Reading the interface of a nanobody and a pRiA4b Orf3-like protein

The target is a bacterial protein with a plasmid pRiA4b Orf3-like domain. Its site combines aromatic and other greasy side chains with many acidic ones, mostly on helices and loops. The binder is a nanobody with three binding loops, CDR1 to CDR3, numbered sequentially along its chain.

Target sequence: MSKSSIYQLKISWNKKIHRIIAIKGNSSLYKLAEFIIHAYNFDFDHAFGFYNNIKKRYDSTEKYELFADDGYECSPGAKGVSKTYLCDVFEKEKKMLFMFDYGDGWEFIVECIDVLEPTPKIKYPHILEKEGRAPKQYR

Starting binder: EVQLVESGGGLVQTGDSLRLSCAASGSISRVLYEAWFRQAPGKQRELVARVMGSGSTYYADFAKVRFTISRDTAKQTVYLQMSSLRPEDTAVYYCAVYASDRTYWGQGTQVTVSS

All structures and outcomes here are computed, not measured. Each variant carries substitutions in the binder and is compared with the incumbent, the best design so far.

Q: Would the Ser54→Pro + Asp101→Thr variant bind more weakly than the incumbent, or more strongly?

A: Much more weakly, the prediction says. Ser54 in CDR2 makes a backbone hydrogen bond to target Asp45, which disappears with proline, a residue lacking a backbone NH. In CDR3, Thr101 loses the aspartate's contacts with target Tyr30 and Ser82. Either loss could matter.

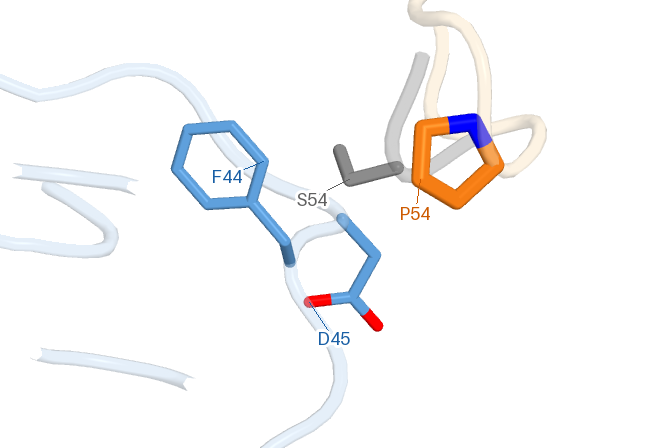
Ser54→Pro near target Phe44 and Asp45, with the old binder overlaid on the new pose, the old side chain gray, the new orange and target residues blue. Each close-up shows one of several predicted models, with close polar atoms joined by dashes; the discussion ignores those that don't recur across predictions.

Q: Where does Asp101→Ile + Thr103→Asn belong: stronger binder, weaker binder or no change?

A: Predicted to be a far weaker binder. Previously, these CDR3 positions touch target Tyr30 and Ser82 and hydrogen-bond to target Asp70. The variant has no reliable pose, so its contacts cannot explain the result.

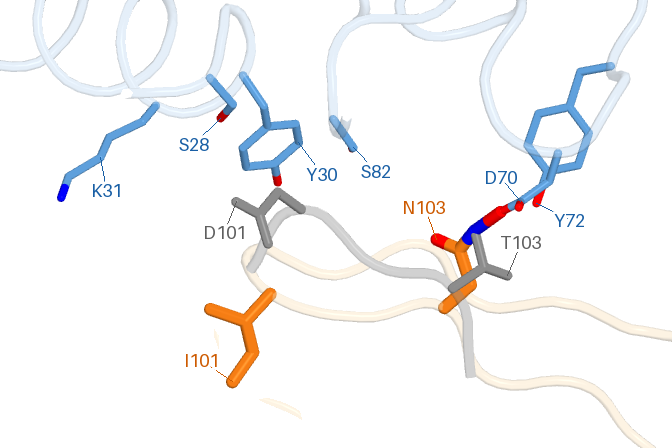
Asp101→Ile + Thr103→Asn with target Tyr30, Asp70 and Ser82.

Q: Does Leu32→Ile favour or disfavour binding?

A: It disfavours predicted binding. Leu32 in CDR1 rests against target Phe44, Asp45 and Leu66, and isoleucine loses Asp45. Both are equally greasy, so branching nearer the backbone probably fits this spot less well.

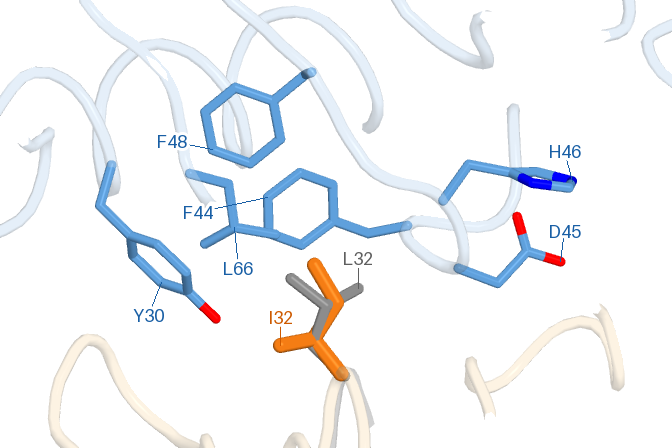
Leu32→Ile with target Phe44, Asp45 and Leu66.

Q: What does Tyr33→Val + Ser54→Lys do to affinity?

A: It lowers the computed affinity. In CDR1, the smaller Val33 keeps target Phe67 but trades Leu66 for Tyr72. Lys54 leaves target Asp45 and His46 for Tyr138, giving up the backbone hydrogen bond. The two effects cannot be separated.

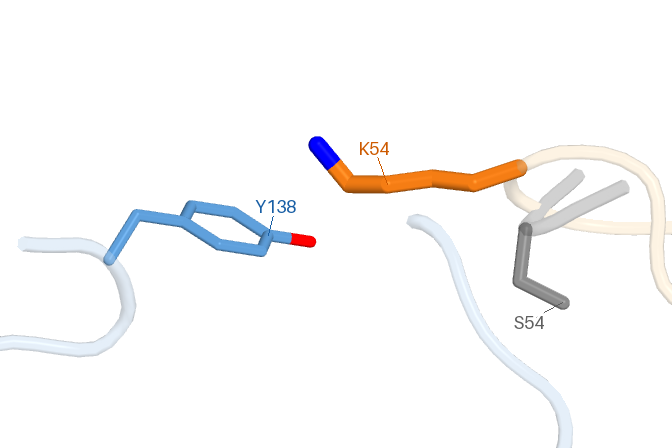
Ser54→Lys near target Tyr138, with the old binder overlaid on the new pose.

Q: How does binding shift, if at all, with Met52→His + Asp101→Phe?

A: It is predicted to shift sharply downward. Flexible Met52 in CDR2 lies against target His46, Ala47 and Phe67, and binder Asp101 against target Tyr30 and Ser82. Rigid rings may fit poorly, but no trustworthy pose emerges to test that idea.

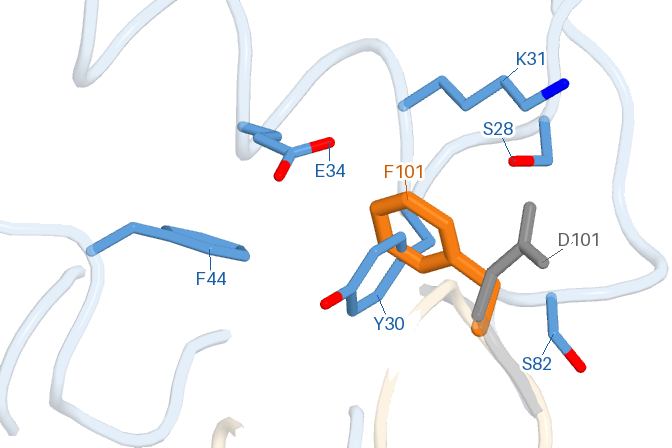
Asp101→Phe near target Tyr30 and Ser82, with the variant overlaid on the earlier pose.

Q: Is Tyr58→Phe affinity-enhancing, affinity-reducing or affinity-neutral?

A: Affinity-neutral, as modelled. This CDR2 ring moves from target Glu73 to Phe67, suggesting that its hydroxyl is dispensable. The incumbent keeps tyrosine.

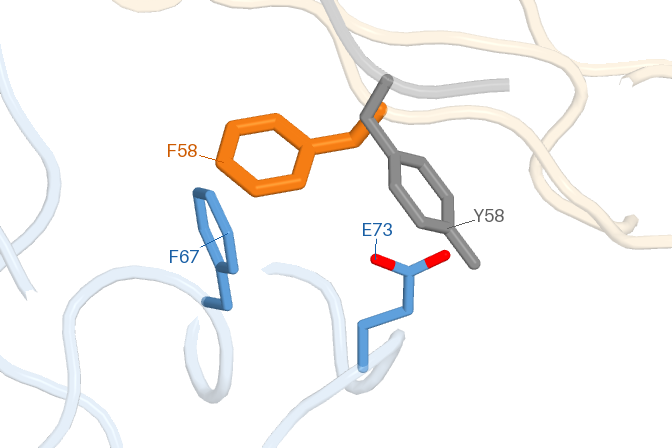
Tyr58→Phe with target Phe67 and Glu73.

Q: Would Gly53→Ala + Ser100→Gln bind more weakly or more strongly?

A: More strongly, by prediction, and both substitutions enter the incumbent. Gly53 in CDR2 only grazes target Asp45, whereas alanine, with its added methyl, settles against it. CDR3 position 100 just brushes target Tyr30 before and after. The contacts point toward Ala53, but neither substitution is tested alone.

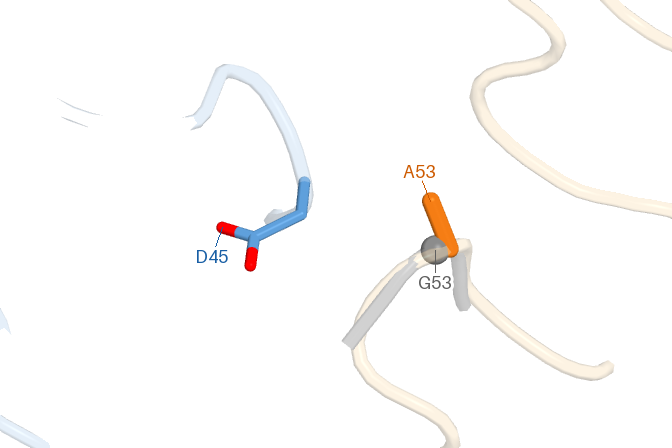
Gly53→Ala beside target Asp45.

Q: Which bin suits Ser56→Asp: stronger, weaker or no change?

A: No change is predicted, so the incumbent stays. Ser56 in CDR2 has no lasting target contact. Aspartate gains a hydrogen bond to target His46 but approaches the like-charged target Asp101, and the effects may cancel.

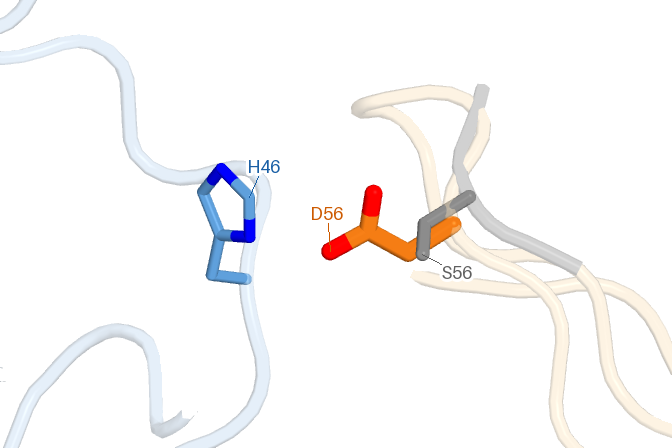
Ser56→Asp beside target His46.

Q: Is binding favoured or disfavoured by Asp101→Glu?

A: Favoured, according to the model, and Glu101 is carried forward. The incumbent's aspartate hydrogen-bonds to target Ser28 and touches Tyr30 and Ser82. Glutamate keeps all of this and adds a salt bridge to target Lys31, probably because its extra methylene brings the charge within reach.

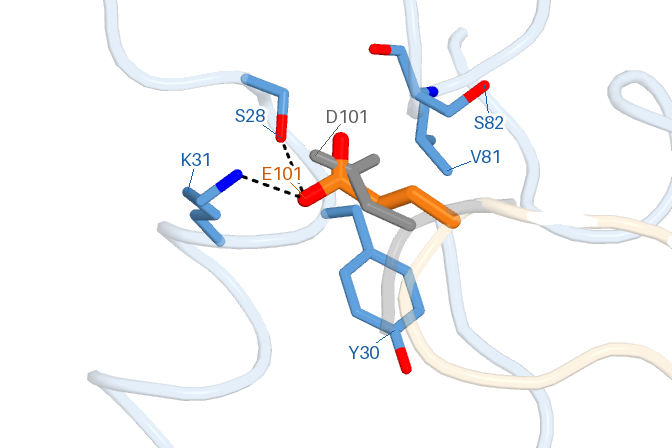
Asp101→Glu with target Ser28, Tyr30, Lys31 and Ser82.

Q: What happens to affinity with Tyr33→Phe?

A: Predicted affinity falls. In this incumbent, Tyr33 lies against target Leu66 and Phe67 and hydrogen-bonds to Asp70. Phenylalanine keeps the packing and adds target Tyr72, but loses that bond, while binder Arg50 loses its salt bridge to the same aspartate. The hydroxyl appears to help organise this polar cluster.

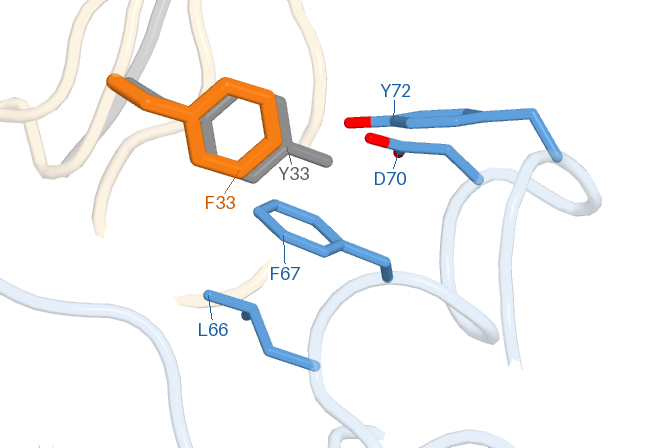
Tyr33→Phe with target Leu66, Phe67, Asp70 and Tyr72.

Q: Does binding shift with Arg30→Lys?

A: No real shift is predicted, and arginine stays. Arg30 in CDR1 forms a salt bridge with target Glu34, which lysine hardly reaches. That bridge may contribute little, or a nearby positive charge may suffice.

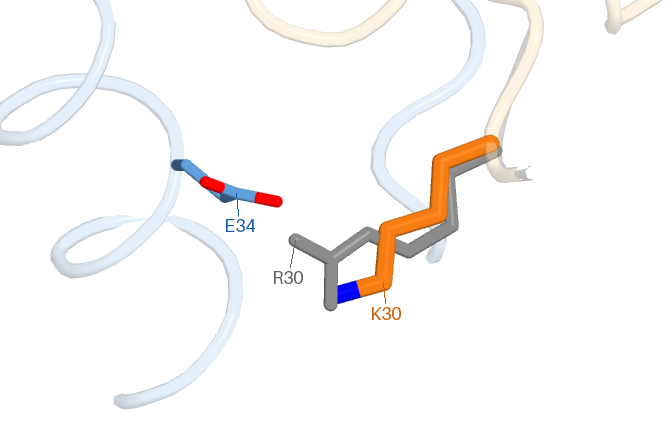
Arg30→Lys beside target Glu34.

Q: Does Tyr98→Trp + Glu101→Met enhance affinity, reduce it or leave it alone?

A: It greatly reduces modelled affinity. Tyr98 in CDR3 contacts target Tyr30 and Leu66 and hydrogen-bonds to Asp69, whereas the bulkier tryptophan meets only Asp70. Uncharged Met101 holds none of glutamate's contacts, including the bridge to target Lys31. Two likely anchors go together.

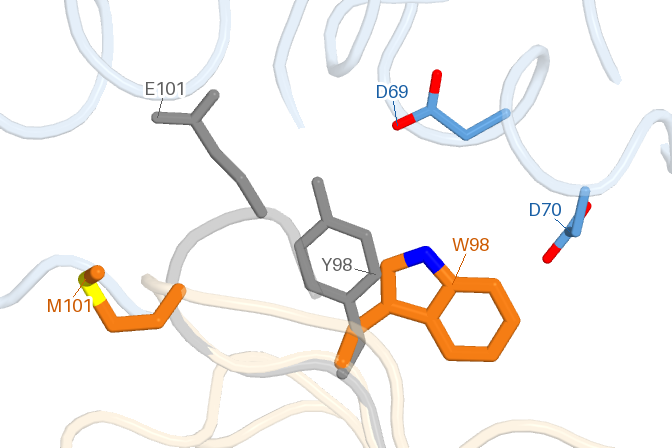
Tyr98→Trp + Glu101→Met with target Asp69 and Asp70, the old binder overlaid on the new pose.

Q: Would Tyr33→Phe + Arg50→Asn be weaker than the incumbent, or stronger?

A: Weaker, the computation suggests. Phe33 again lacks the hydrogen bond to target Asp70. In CDR2, short, neutral Asn50 loses arginine's salt bridge to that residue and scarcely reaches target Phe67. Phe33 is already unfavourable alone, so asparagine's share is unclear.

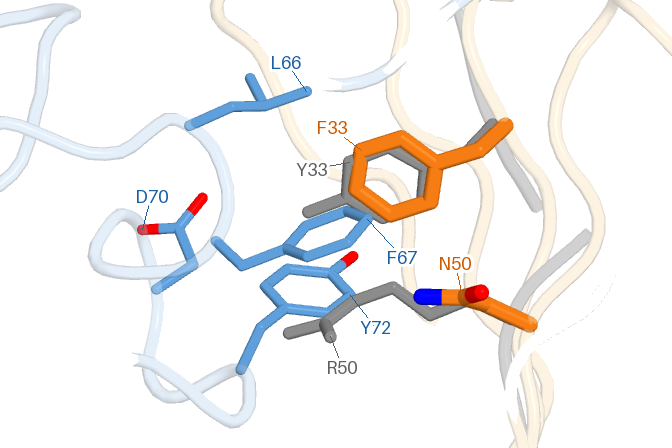
Tyr33→Phe + Arg50→Asn with target Leu66, Phe67, Asp70 and Tyr72.

Q: How should Arg50→Trp + Ser54→Lys be sorted: stronger, weaker or unchanged?

A: Far weaker, as predicted. Trp50 touches target Phe67 and Tyr72 but cannot form a salt bridge with Asp70, and framework residues Phe37 and Arg45 of the binder lose target Tyr72. Lys54 this time keeps the backbone bond to target Asp45 and gains salt bridges to target Asp101 and Asp104. These apparently fail to compensate.

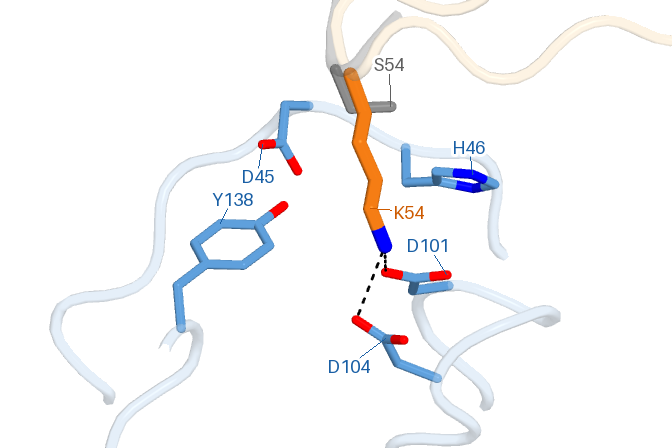
Ser54→Lys with target Asp45, His46, Asp101, Asp104 and Tyr138.

Q: Does Arg50→Gln + Gln100→Leu work for binding or against it?

A: Strongly against predicted binding. Gln50 keeps target Phe67 but loses the salt bridge to Asp70, and the binder's Phe37 and Arg45 again leave target Tyr72. Leu100 remains marginal at target Tyr30. Arginine's loss is the likelier cause, though it is not isolated.

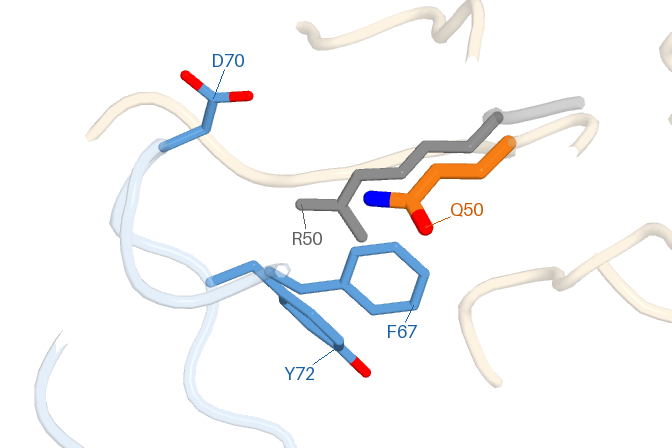
Arg50→Gln with target Phe67, Asp70 and Tyr72.

Q: What does Ser54→Gly + Ser56→Asp do to affinity?

A: It raises predicted affinity, and both substitutions join the incumbent. Gly54 keeps the backbone bond to target Asp45 while shedding serine's other contacts there and at His46. Ser56 only skims target His46, and Asp56 sits near the negative target Asp101. Elsewhere, binder Arg50 gains a hydrogen bond to the backbone of target Glu73, and binder Trp105 meets target Tyr72. The local contacts do not explain the gain. Since Asp56 alone is neutral in an earlier design, glycine may help by letting the loop relax.

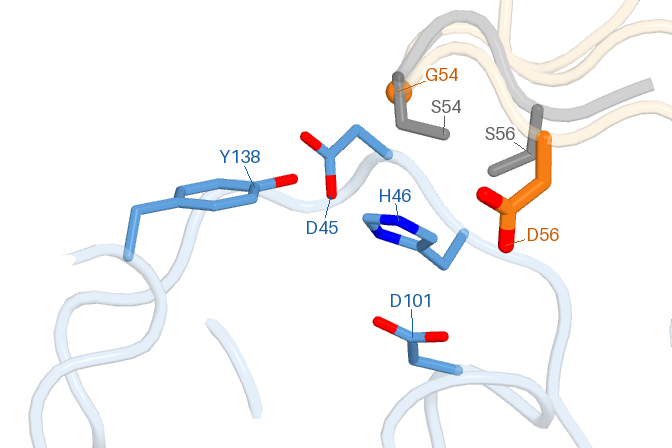
Ser54→Gly + Ser56→Asp with target Asp45, His46, Asp101 and Tyr138.

Q: Which way, if any, does binding move with Asp56→Val + Tyr98→Glu?

A: Downward, in the model. Val56 removes a close pairing of negative charges with target Asp101 and just grazes His46. Glu98 keeps target Tyr30 and Leu66 and hydrogen-bonds to Ser82, but replaces tyrosine's bond to Asp69 with a like-charge encounter. That repulsion is a plausible cause, although the two substitutions come together.

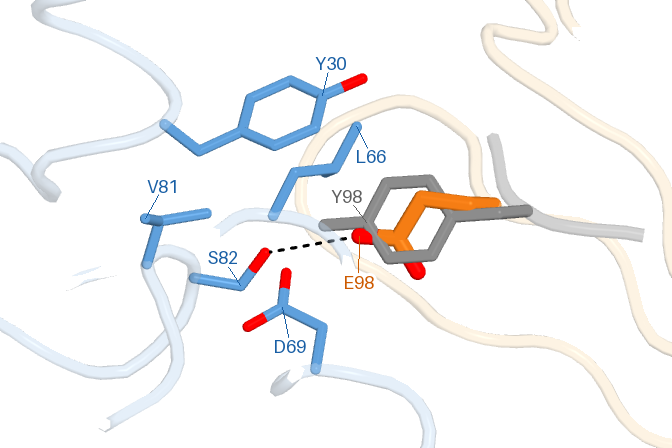
Tyr98→Glu with target Tyr30, Leu66, Asp69 and Ser82.

Q: Is Arg30→Asn + Tyr58→Ser enhancing, reducing or neutral for affinity?

A: Reducing, by prediction. Asn30 loses both the positive charge and the contact with target Glu34. Ser58 hydrogen-bonds to target Glu73 but gives up the ring that now rests on Phe67. Lysine and phenylalanine are tolerated at these respective positions, so the charge, the ring or both may matter.

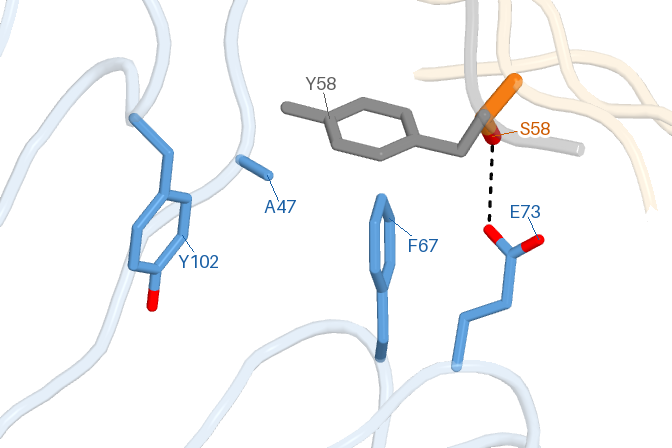
Tyr58→Ser with target Ala47, Phe67, Glu73 and Tyr102.

The best design carries Gly53→Ala + Ser54→Gly + Ser56→Asp + Ser100→Gln + Asp101→Glu. It is predicted to bind far better than the start, with a confidently modelled interface.

Final binder: EVQLVESGGGLVQTGDSLRLSCAASGSISRVLYEAWFRQAPGKQRELVARVMAGGDTYYADFAKVRFTISRDTAKQTVYLQMSSLRPEDTAVYYCAVYAQERTYWGQGTQVTVSS

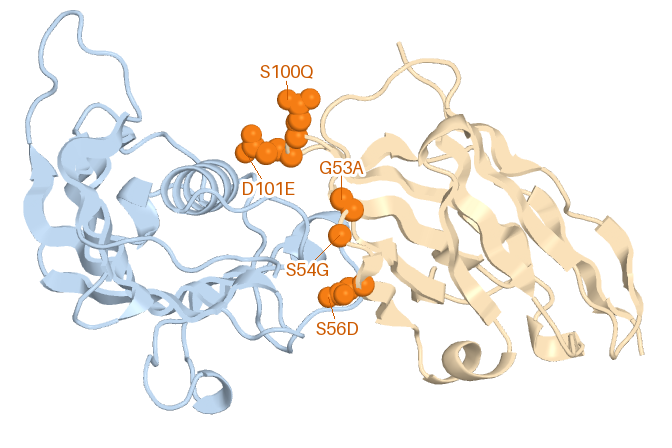
The final complex, with the target pale blue, the binder pale orange and side chains that differ from the start as orange spheres.

The predictions favour a binder that covers the target's greasy patches while pairing with neighbouring charges. Leu32 and Met52 supply packing around target Phe44, Leu66 and Phe67. Tyr33 and Tyr98 combine rings with hydrogen bonds to target Asp70 and Asp69, long, positive Arg50 also engages Asp70, and Glu101 reaches target Lys31. Small residues at binder positions 53 and 54 suit target Asp45, with the backbone bond preserved. A positive residue at binder position 30 and a ring at 58 appear worth keeping.

The same predictions argue against isoleucine at binder position 32 and losing the hydroxyl at 33. Less certainly, because the evidence comes from paired substitutions, they discourage uncharged residues at 50 or 101, proline or lysine at 54, and tryptophan or an acid at 98.